Engineer: The target is a putative pterin-4-alpha-carbinolamine dehydratase from Photobacterium: MTSLDKLKCEACHSGSPKLSDDVLAEYMEALPEWQVINPNGVNRITRTFKFSNYKQAWEFSNKVSQLAEEEFHHPTLVLEWGKVTVTWWTHDIKGIHLNDVICAKNTEKLFLS

The starting antibody Fv, numbered sequentially along each chain, is: VH: EVKLLESGPGLVQPSQTLSLTCTVSGFSLTYPIVSWVRQPPGKGLEWIAAILFNGITEYNSALKSRLSINRDTSKSQVFLKMNSLQTEDTAIYFCTRSKLEPFPEYWGPGTMVTVSS VL: DIQMTQSPPSLSASLGDKVTITCQASQDIYIYIAWYQQKPGKAPRQLIRYISRLLLGTPSRFSGSGSGRDFSFSISNVASEDIASYYCLQIFDLATFGAGTKLEIK

The predicted pose of the binder on its target:
């Protein structure tokens, strides 16, 4: 994978920088299979990963949970039969931080491994 | 407008160390990746090194033992050093810039480096 | 490092032809391929990334396709301004250019 997936998430607090709309659009060029959603006015980046059965989806969701603990940055996970929807956002800034982009790339790396 | 300009010695002798500088101006993005790509006369492109915005460096495996990439962010400059030059290192050396993905998007005009006695 | 085997090394085409260039990666590189055009004496220009996504300003007669290890780049309705060398690039792990394809028009 590229240079993004070699980064570690940084500590984030309420004063940490939130990506502007223009900067976010450019970062989403690095995430061609993710989309921005805006539930309740808060930008988030989301992707649904598909699998042959529930067990494969469950195993993937556990790998994403392990990534979240390693990076100390946590997504919304929705586990269903044959799919996992992963949504990254930063609660403390109510939006998208570079950490979310990093974690999205690493989520893809887990899927491809 | 993003611009990149390579500068270097032009002519160098075998066994010497090459030192190249890339000066970058017109930043519009927070997190650039700077890469070096070379092209021997009449031949194809060869990626040789990159430095990420966080300072992580990456090198072409065949050249890694002879390469060093560094930067001075306060001067908007990136430096490439290559030890133990040989005639096959004769090439145009391009500085390139990417966003978050290392696809070279902005290219300098290149600087010719000739290695000969 | 990942090898990119690009073919053919050169092409000769008539105006209006369709030409196709291929790259084969030594391993699965997912979507992480781009295509570059280099006109004589100039720096390269990116035309396509992520297999098939055209950059702004890339004419629609250029296209890309493929998956896994096998990728293609096509120019339909070849024009005189398309005289150039073309390179694939993988960025899945480090970066590797293909050897290039020189397009000439007659």
């Amino acid at each position: 994978m590229t240079s993004l997936d070699k980064l570690k998430c940084e500590a984030c607090h309420s004063g940490s920088p939130k990506l502007s709309d223009d900067v976010l659009a450019e970062y989403m060029e690095a995430l061609p299979e993710w989309q921005v959603i805006n539930p309740n006015g808060v930008n988030r980046i989301t992707r649904t990963f598909k699998f042959s059965n529930y067990k494969q989806a469950w195993e993937f969701s556990n790998k994403v949970s392990q990534l979240a603990e390693e990076e100390f940055h946590h997504p919304t996970l929705v586990l269903e039969w044959g799919k996992v929807t992963v949504t990254w956002w930063t609660h403390d800034i109510k939006g998208i931080h570079l950490n979310d982009v990093i974690c999205a790339k690493n989520t893809e790396k887990l899927f491809l491994s | 407008e993003v611009k990149l300009l390579e500068s270097g010695p032009g002519l160098v002798q075998p066994s010497q160390t090459l030192s190249l500088t890339c000066t970058v101006s017109g930043f519009s993005l927070t997190y650039p990746i700077v890469s070096w790509v070379r092209q021997p006369p009449g031949k194809g492109l060869e990626w040789i090194a990159a430095i990420l915005f966080n300072g992580i460096t990456e090198y072409n495996s065949a050249l890694k033992s002879r390469l060093s990439i560094n930067r001075d962010t306060s001067k908007s400059q990136v430096f490439l050093k290559m030890n133990s030059l040989q005639t096959e290192d004769t090439a145009i050396y391009f500085c390139t810039r990417s966003k978050l993905e290392p696809f070279p998007e902005y290219w300098g005009p290149g600087t010719m480096v000739t290695v000969s006695s | 490092d990942i090898q990119m085997t690009q073919s053919p090394p050169s092409l000769s085409a008539s105006l209006g032809d369709k030409v196709t260039i291929t790259c084969q990666a030594s391993q699965d590189i997912y979507i992480y391929i781009a295509w570059y055009q280099q006109k004589p004496g100039k720096a390269p220009r990116q035309l396509i990334r992520y297999i098939s996504r055209l950059l702004l300003g890339t004419p629609s007669r250029f296209s890309g396709s493929g998956s896994g290890r096998d990728f293609s780049f096509s120019i339909s309705n070849v024009a005189s301004e398309d005289i150039a060398s073309y390179y694939c690039l993988q960025i899945f792990d480090l970066a590797t250019f293909g050897a290039g394809t020189k397009l000439e028009i007659k």

Analyst: Every structure and every effect on binding here is computed, not measured.

Engineer: What happens with heavy Lys99 to Gln and Glu101 to Tyr, plus light Tyr30 to Phe and Tyr50 to Asn?

Analyst: Predicted affinity falls sharply, and no reliable pose emerges. Heavy Lys99 formed salt bridges with target Glu26 and Glu29, and heavy Glu101 with target Lys105. Neutral replacements cannot keep those, which may contribute.

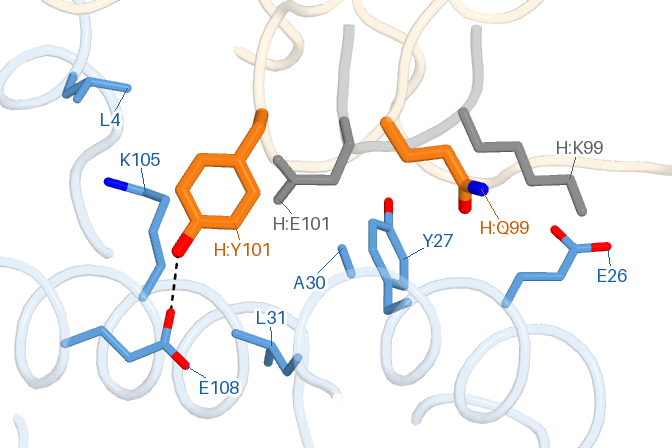
Heavy Glu101 to Tyr and Lys99 to Gln near target Glu26 and Lys105, with old side chains gray, new ones orange and target residues blue. Here and below, any dashes link polar atoms that lie close in one sampled model; the text follows the consensus of the predictions, so the two can differ.

Engineer: And heavy Tyr31 to Met with Leu52 to Tyr?

Analyst: Computed binding goes up, making this the running best. In CDR-H1, Met31 keeps contact with target Tyr27, trades Leu98 for Leu7 and adds a backbone hydrogen bond to Ser3. In CDR-H2, Leu52 touched only target Ser3, whereas the larger Tyr also reaches Met1, Thr2 and Lys6, hydrogen-bonding to the Met1 backbone. Either substitution could be responsible.

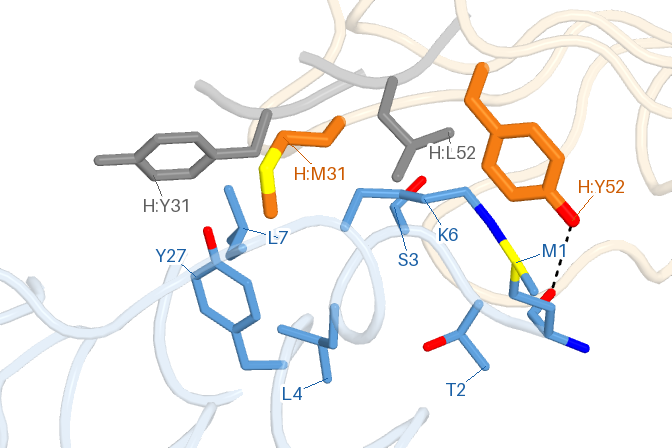
Heavy Leu52 to Tyr and Tyr31 to Met beside target Met1, Ser3, Leu7 and Tyr27.

Engineer: What about heavy Phe53 to Leu, Ile56 to Gln and Glu58 to Val, with light Phe92 to Val?

Analyst: They are predicted to weaken binding greatly, leaving the placement uncertain. The heavy residues covered target Met1, Ser3, Lys6 and Leu7, so reshaping them together may disrupt that fit.

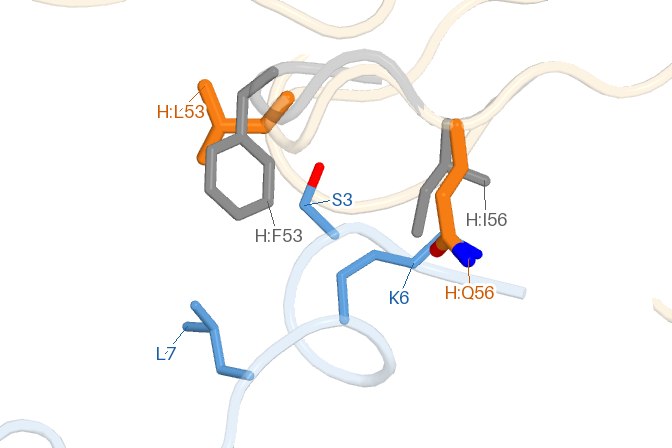
Heavy Phe53 to Leu and Ile56 to Gln, overlaid on the earlier pose near target Lys6 and Leu7.

Engineer: Suppose we take heavy Tyr52 to Lys and Ile56 to Val, and light Tyr30 to Ser and Tyr50 to Glu?

Analyst: Computed binding drops steeply, with no dependable pose. Heavy Lys52 would put positive charge near target Lys6, and light Glu50 negative charge near target Glu29, so repulsion is plausible.

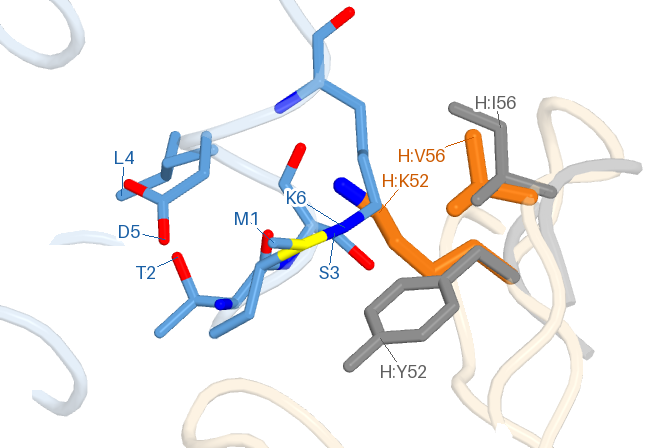
Heavy Tyr52 to Lys and Ile56 to Val, overlaid on the earlier pose near target Met1 and Lys6.

Engineer: How about heavy Tyr52 to Glu and Leu100 to Arg, with light Tyr30 to Arg and Phe92 to Met?

Analyst: Predicted affinity falls far, and the complex is unresolved. Heavy Leu100 lay against target Tyr27 and Ala30, a nonpolar patch probably ill suited to arginine. Designs with either charge at heavy 52 have now fared poorly.

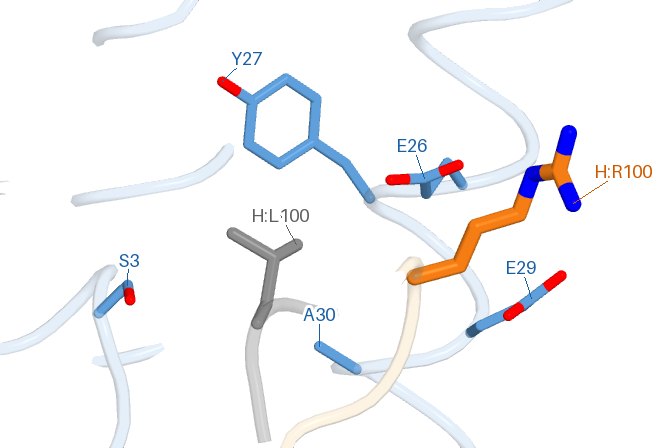
Heavy Leu100 to Arg, overlaid on the earlier pose near target Tyr27 and Ala30.

Engineer: And heavy Ile56 to Ala with Lys99 to Ile?

Analyst: The pair is predicted to impair binding severely. Ala56 still touches target Lys6, while Ile99 gains target Tyr27 but gives up the salt bridge to Glu29. The pose shifts and heavy Thr30 and Met31 lose hydrogen bonds, perhaps adding to the cost.

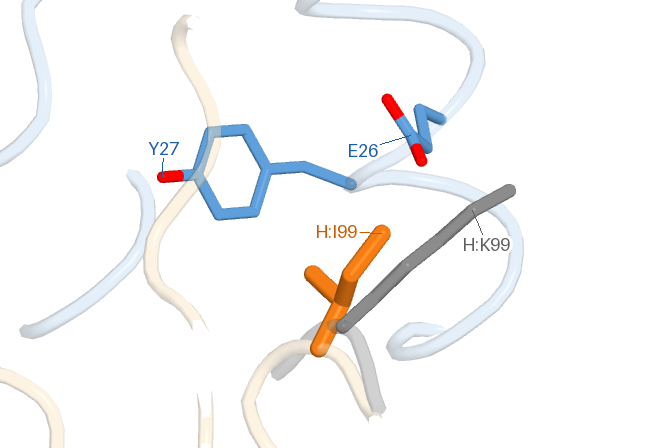
Heavy Lys99 to Ile near target Glu26 and Tyr27, with the old binder overlaid on the new pose.

Engineer: What do heavy Leu29 to Phe and light Tyr30 to Trp do?

Analyst: Computed binding goes down a long way. Heavy 29 loses contact with target Asp22 and Glu26. Light Trp30 still touches target Leu112 but, lacking the hydroxyl, drops the hydrogen bonds to Glu33 and Arg47.

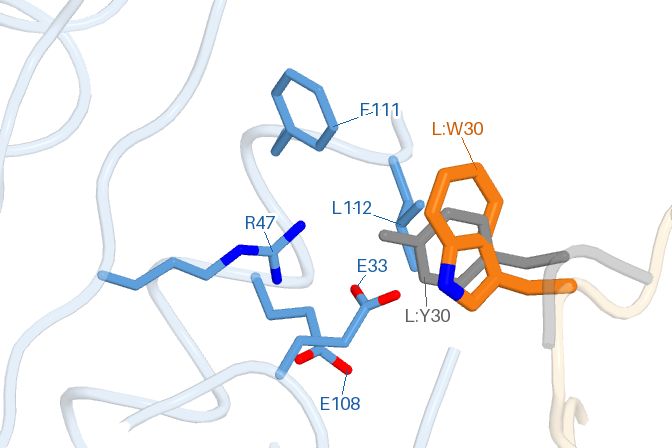
Light Tyr30 to Trp beside target Glu33, Arg47 and Leu112.

Engineer: What of heavy Ile56 to Asp and Leu100 to Trp, with light Ile31 to Lys and Tyr50 to Leu?

Analyst: Predicted affinity falls heavily, without a trustworthy pose. Tryptophan may crowd heavy Leu100's site, and light Leu50 cannot reproduce tyrosine's hydrogen bond to the target Glu29 backbone.

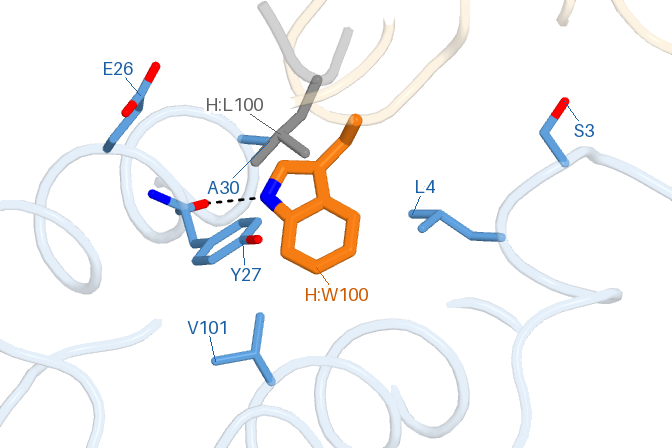
Heavy Leu100 to Trp near target Tyr27, Ala30 and Val101.

Engineer: And heavy Tyr52 to Lys and Leu100 to Tyr, with light Tyr30 to Val and Ile31 to Phe?

Analyst: These are predicted to weaken binding markedly, with no settled placement. Hydrogen-bonding tyrosines disappear from both chains and heavy 100 grows again, but their effects cannot be separated.

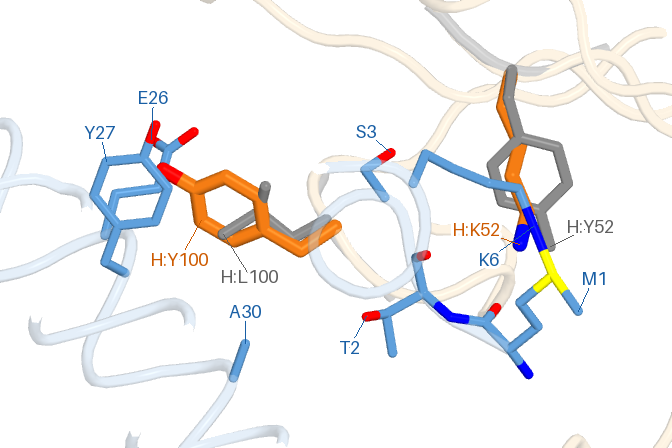
Heavy Leu100 to Tyr and Tyr52 to Lys, overlaid on the earlier pose near target Lys6, Tyr27 and Ala30.

Engineer: What about heavy Pro32 to Tyr, Lys99 to Ile, Glu101 to Asp and Phe103 to Leu?

Analyst: Predicted affinity rises, and this becomes the running best, in a shifted pose. Pro32 only grazed target Ser3, whereas Tyr32 hydrogen-bonds to target Glu26 and lies against Tyr27. In CDR-H3, Ile99 covers target Glu26, Tyr27 and Ala30, Asp101 keeps the salt bridge to target Lys105, and Leu103 makes no stable contact. Ile99 also appeared in a losing design, so its value seems to depend on its neighbors.

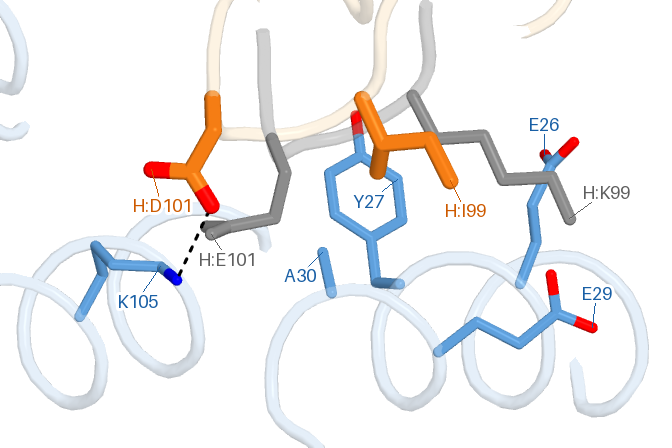
Heavy Lys99 to Ile and Glu101 to Asp near target Glu26, Tyr27 and Lys105, with the old binder overlaid on the new pose.

Engineer: Then heavy Phe53 to Pro with light Ser52 to Asp?

Analyst: Computed binding holds about level, so neither is kept. Proline gives up the ring's contact with target Ile102 and only brushes Leu7, though heavy Leu100 now reaches that leucine. Light 52 stays off the target. The ring appears dispensable here.

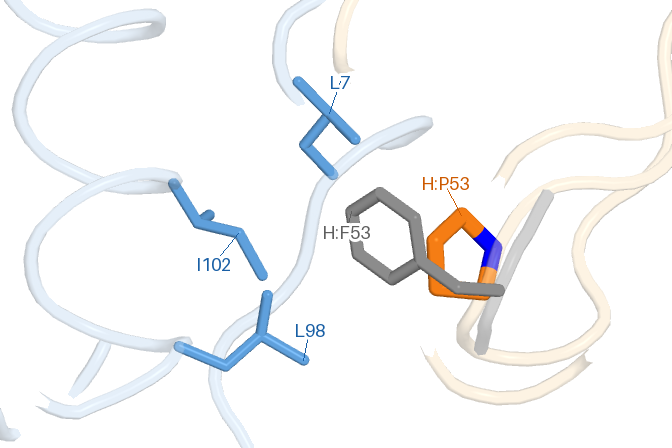
Heavy Phe53 to Pro beside target Leu7 and Ile102.

Engineer: And heavy Thr30 to Gln with Tyr52 to Leu?

Analyst: Predicted affinity falls. Heavy 30 remains peripheral, and Leu52 touches target Lys6 and Leu7 as tyrosine did. Hydrogen bonds lost elsewhere, from heavy Asn54 to target Lys6 and light Tyr30 to target Arg47, may matter.

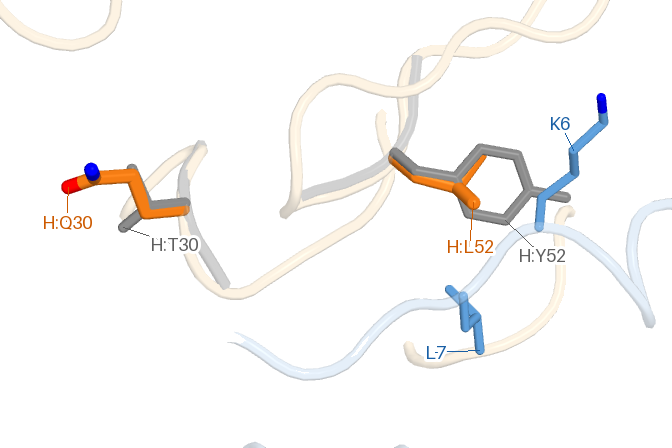
Heavy Tyr52 to Leu and Thr30 to Gln, with target Lys6 and Leu7.

Engineer: What about heavy Phe53 to Pro, Ile56 to Ala and Pro102 to Leu, with light Ile31 to Met?

Analyst: The combination is predicted to improve binding and becomes the running best. In CDR-L1, Ile31 only skimmed target Pro32 and Glu33, while the longer, flexible Met settles against them and reaches Glu108. Heavy Pro53 brushes target Leu7, and heavy Leu102 makes no lasting contact. Heavy Ala56 stays against target Lys6, which gains a hydrogen bond from the heavy Thr57 backbone. No single substitution can claim the gain.

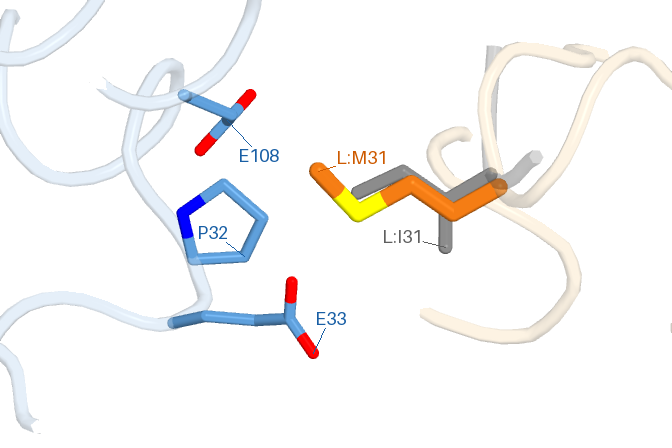
Light Ile31 to Met beside target Pro32, Glu33 and Glu108.

Engineer: And heavy Thr57 to Ile, Ile99 to Tyr and Leu100 to Ile, with light Tyr32 to Lys?

Analyst: Computed binding plunges, and no credible pose remains. Heavy Leu100 nestled among target Leu7, Tyr27, Ala30, Leu31, Val101 and Lys105, where even different branching might fit poorly. Light Tyr32, which hydrogen-bonded to target Glu108, goes too.

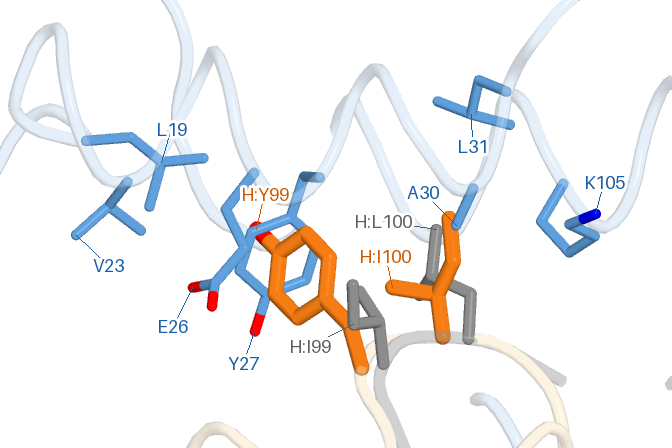
Heavy Leu100 to Ile and Ile99 to Tyr, overlaid on the earlier pose near target Tyr27, Ala30 and Leu31.

Engineer: How do heavy Asn54 to Gly and light Tyr50 to Glu fare?

Analyst: They are predicted to impair binding substantially. Heavy Gly54 loses target Lys8. Light Tyr50 lay against target Ala30 and Pro32, hydrogen-bonding to the Ala30 backbone. Glutamate scarcely reaches Pro32 and, being charged, cannot donate that bond.

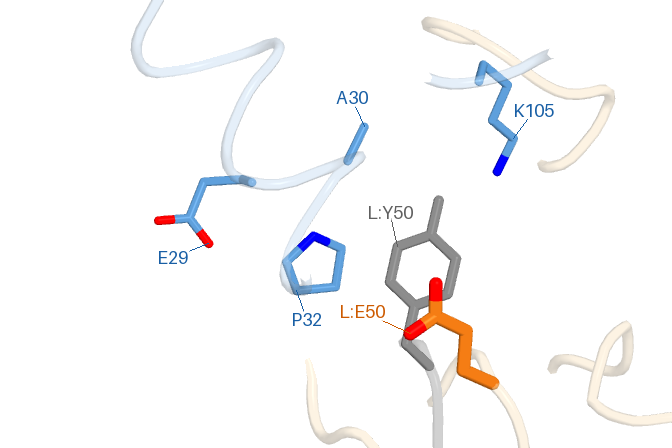
Light Tyr50 to Glu beside target Glu29, Ala30 and Pro32.

Engineer: What about heavy Tyr32 to Trp, Glu58 to Phe and Ile99 to Leu, with light Tyr30 to Leu?

Analyst: Predicted affinity falls sharply as the pose shifts. Heavy Trp32 gains target Val23 but loses the hydrogen bond to Glu26, and heavy Leu99 sits loosely. Heavy Phe58 adds target Leu7, yet heavy 52, 56 and 57 let go of target Lys6. Light 30 keeps target Leu112. The added nonpolar contact apparently cannot compensate.

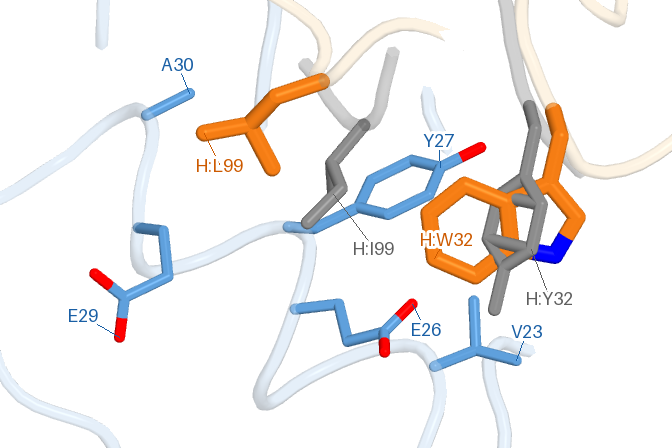
Heavy Tyr32 to Trp and Ile99 to Leu near target Val23, Glu26 and Tyr27, with the old binder overlaid on the new pose.

Engineer: And heavy Asp101 to Asn, with light Tyr30 to Thr, Arg49 to Lys and Phe92 to Asn?

Analyst: Computed binding goes far down, with no convincing pose. Neutral heavy Asn101 cannot form the salt bridge to target Lys105. Light Tyr30 and Phe92 both covered target Leu112, and light framework Arg49 paired with target Glu29, so several losses may combine.

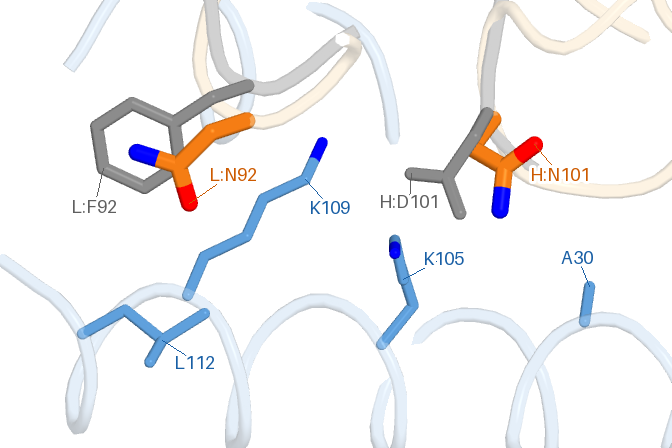
Heavy Asp101 to Asn and light Phe92 to Asn near target Lys105 and Leu112.

Engineer: Which design is best overall?

Analyst: The one that added light Met31 and heavy Pro53, Ala56 and Leu102, retaining heavy Met31, Tyr32, Tyr52, Ile99, Asp101 and Leu103. Its predicted binding is far stronger than the start's: VH: EVKLLESGPGLVQPSQTLSLTCTVSGFSLTMYIVSWVRQPPGKGLEWIAAIYPNGATEYNSALKSRLSINRDTSKSQVFLKMNSLQTEDTAIYFCTRSILDLLPEYWGPGTMVTVSS VL: DIQMTQSPPSLSASLGDKVTITCQASQDIYMYIAWYQQKPGKAPRQLIRYISRLLLGTPSRFSGSGSGRDFSFSISNVASEDIASYYCLQIFDLATFGAGTKLEIK

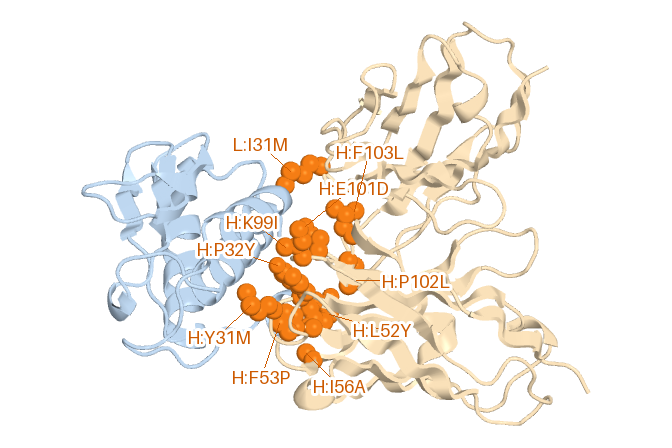
The final complex, with the target pale blue, the binder pale orange and side chains that differ from the start as orange spheres.

Engineer: What does this target want from a binder?

Analyst: The predictions favor a nonpolar center, with heavy Met31, Ile99 and Leu100 around target Tyr27. Beside it they favor hydrogen-bonding tyrosines: heavy 32 for target Glu26, light 32 for target Glu108, and light 50 for the target Ala30 backbone. They also favor complementary charges, with an acid at heavy 101 for target Lys105, and arginines at heavy 97 and light 49 for target Glu26 and Glu29. At the edges, heavy Tyr52 covers target Lys6 and Leu7, light Met31 covers target Pro32, and light aromatics cover target Leu112.

They disfavor bulk or charge at heavy 100, charge at heavy 52, and replacing light Tyr30 or Tyr50. Since substitutions always came in groups, these preferences are inferences about combinations.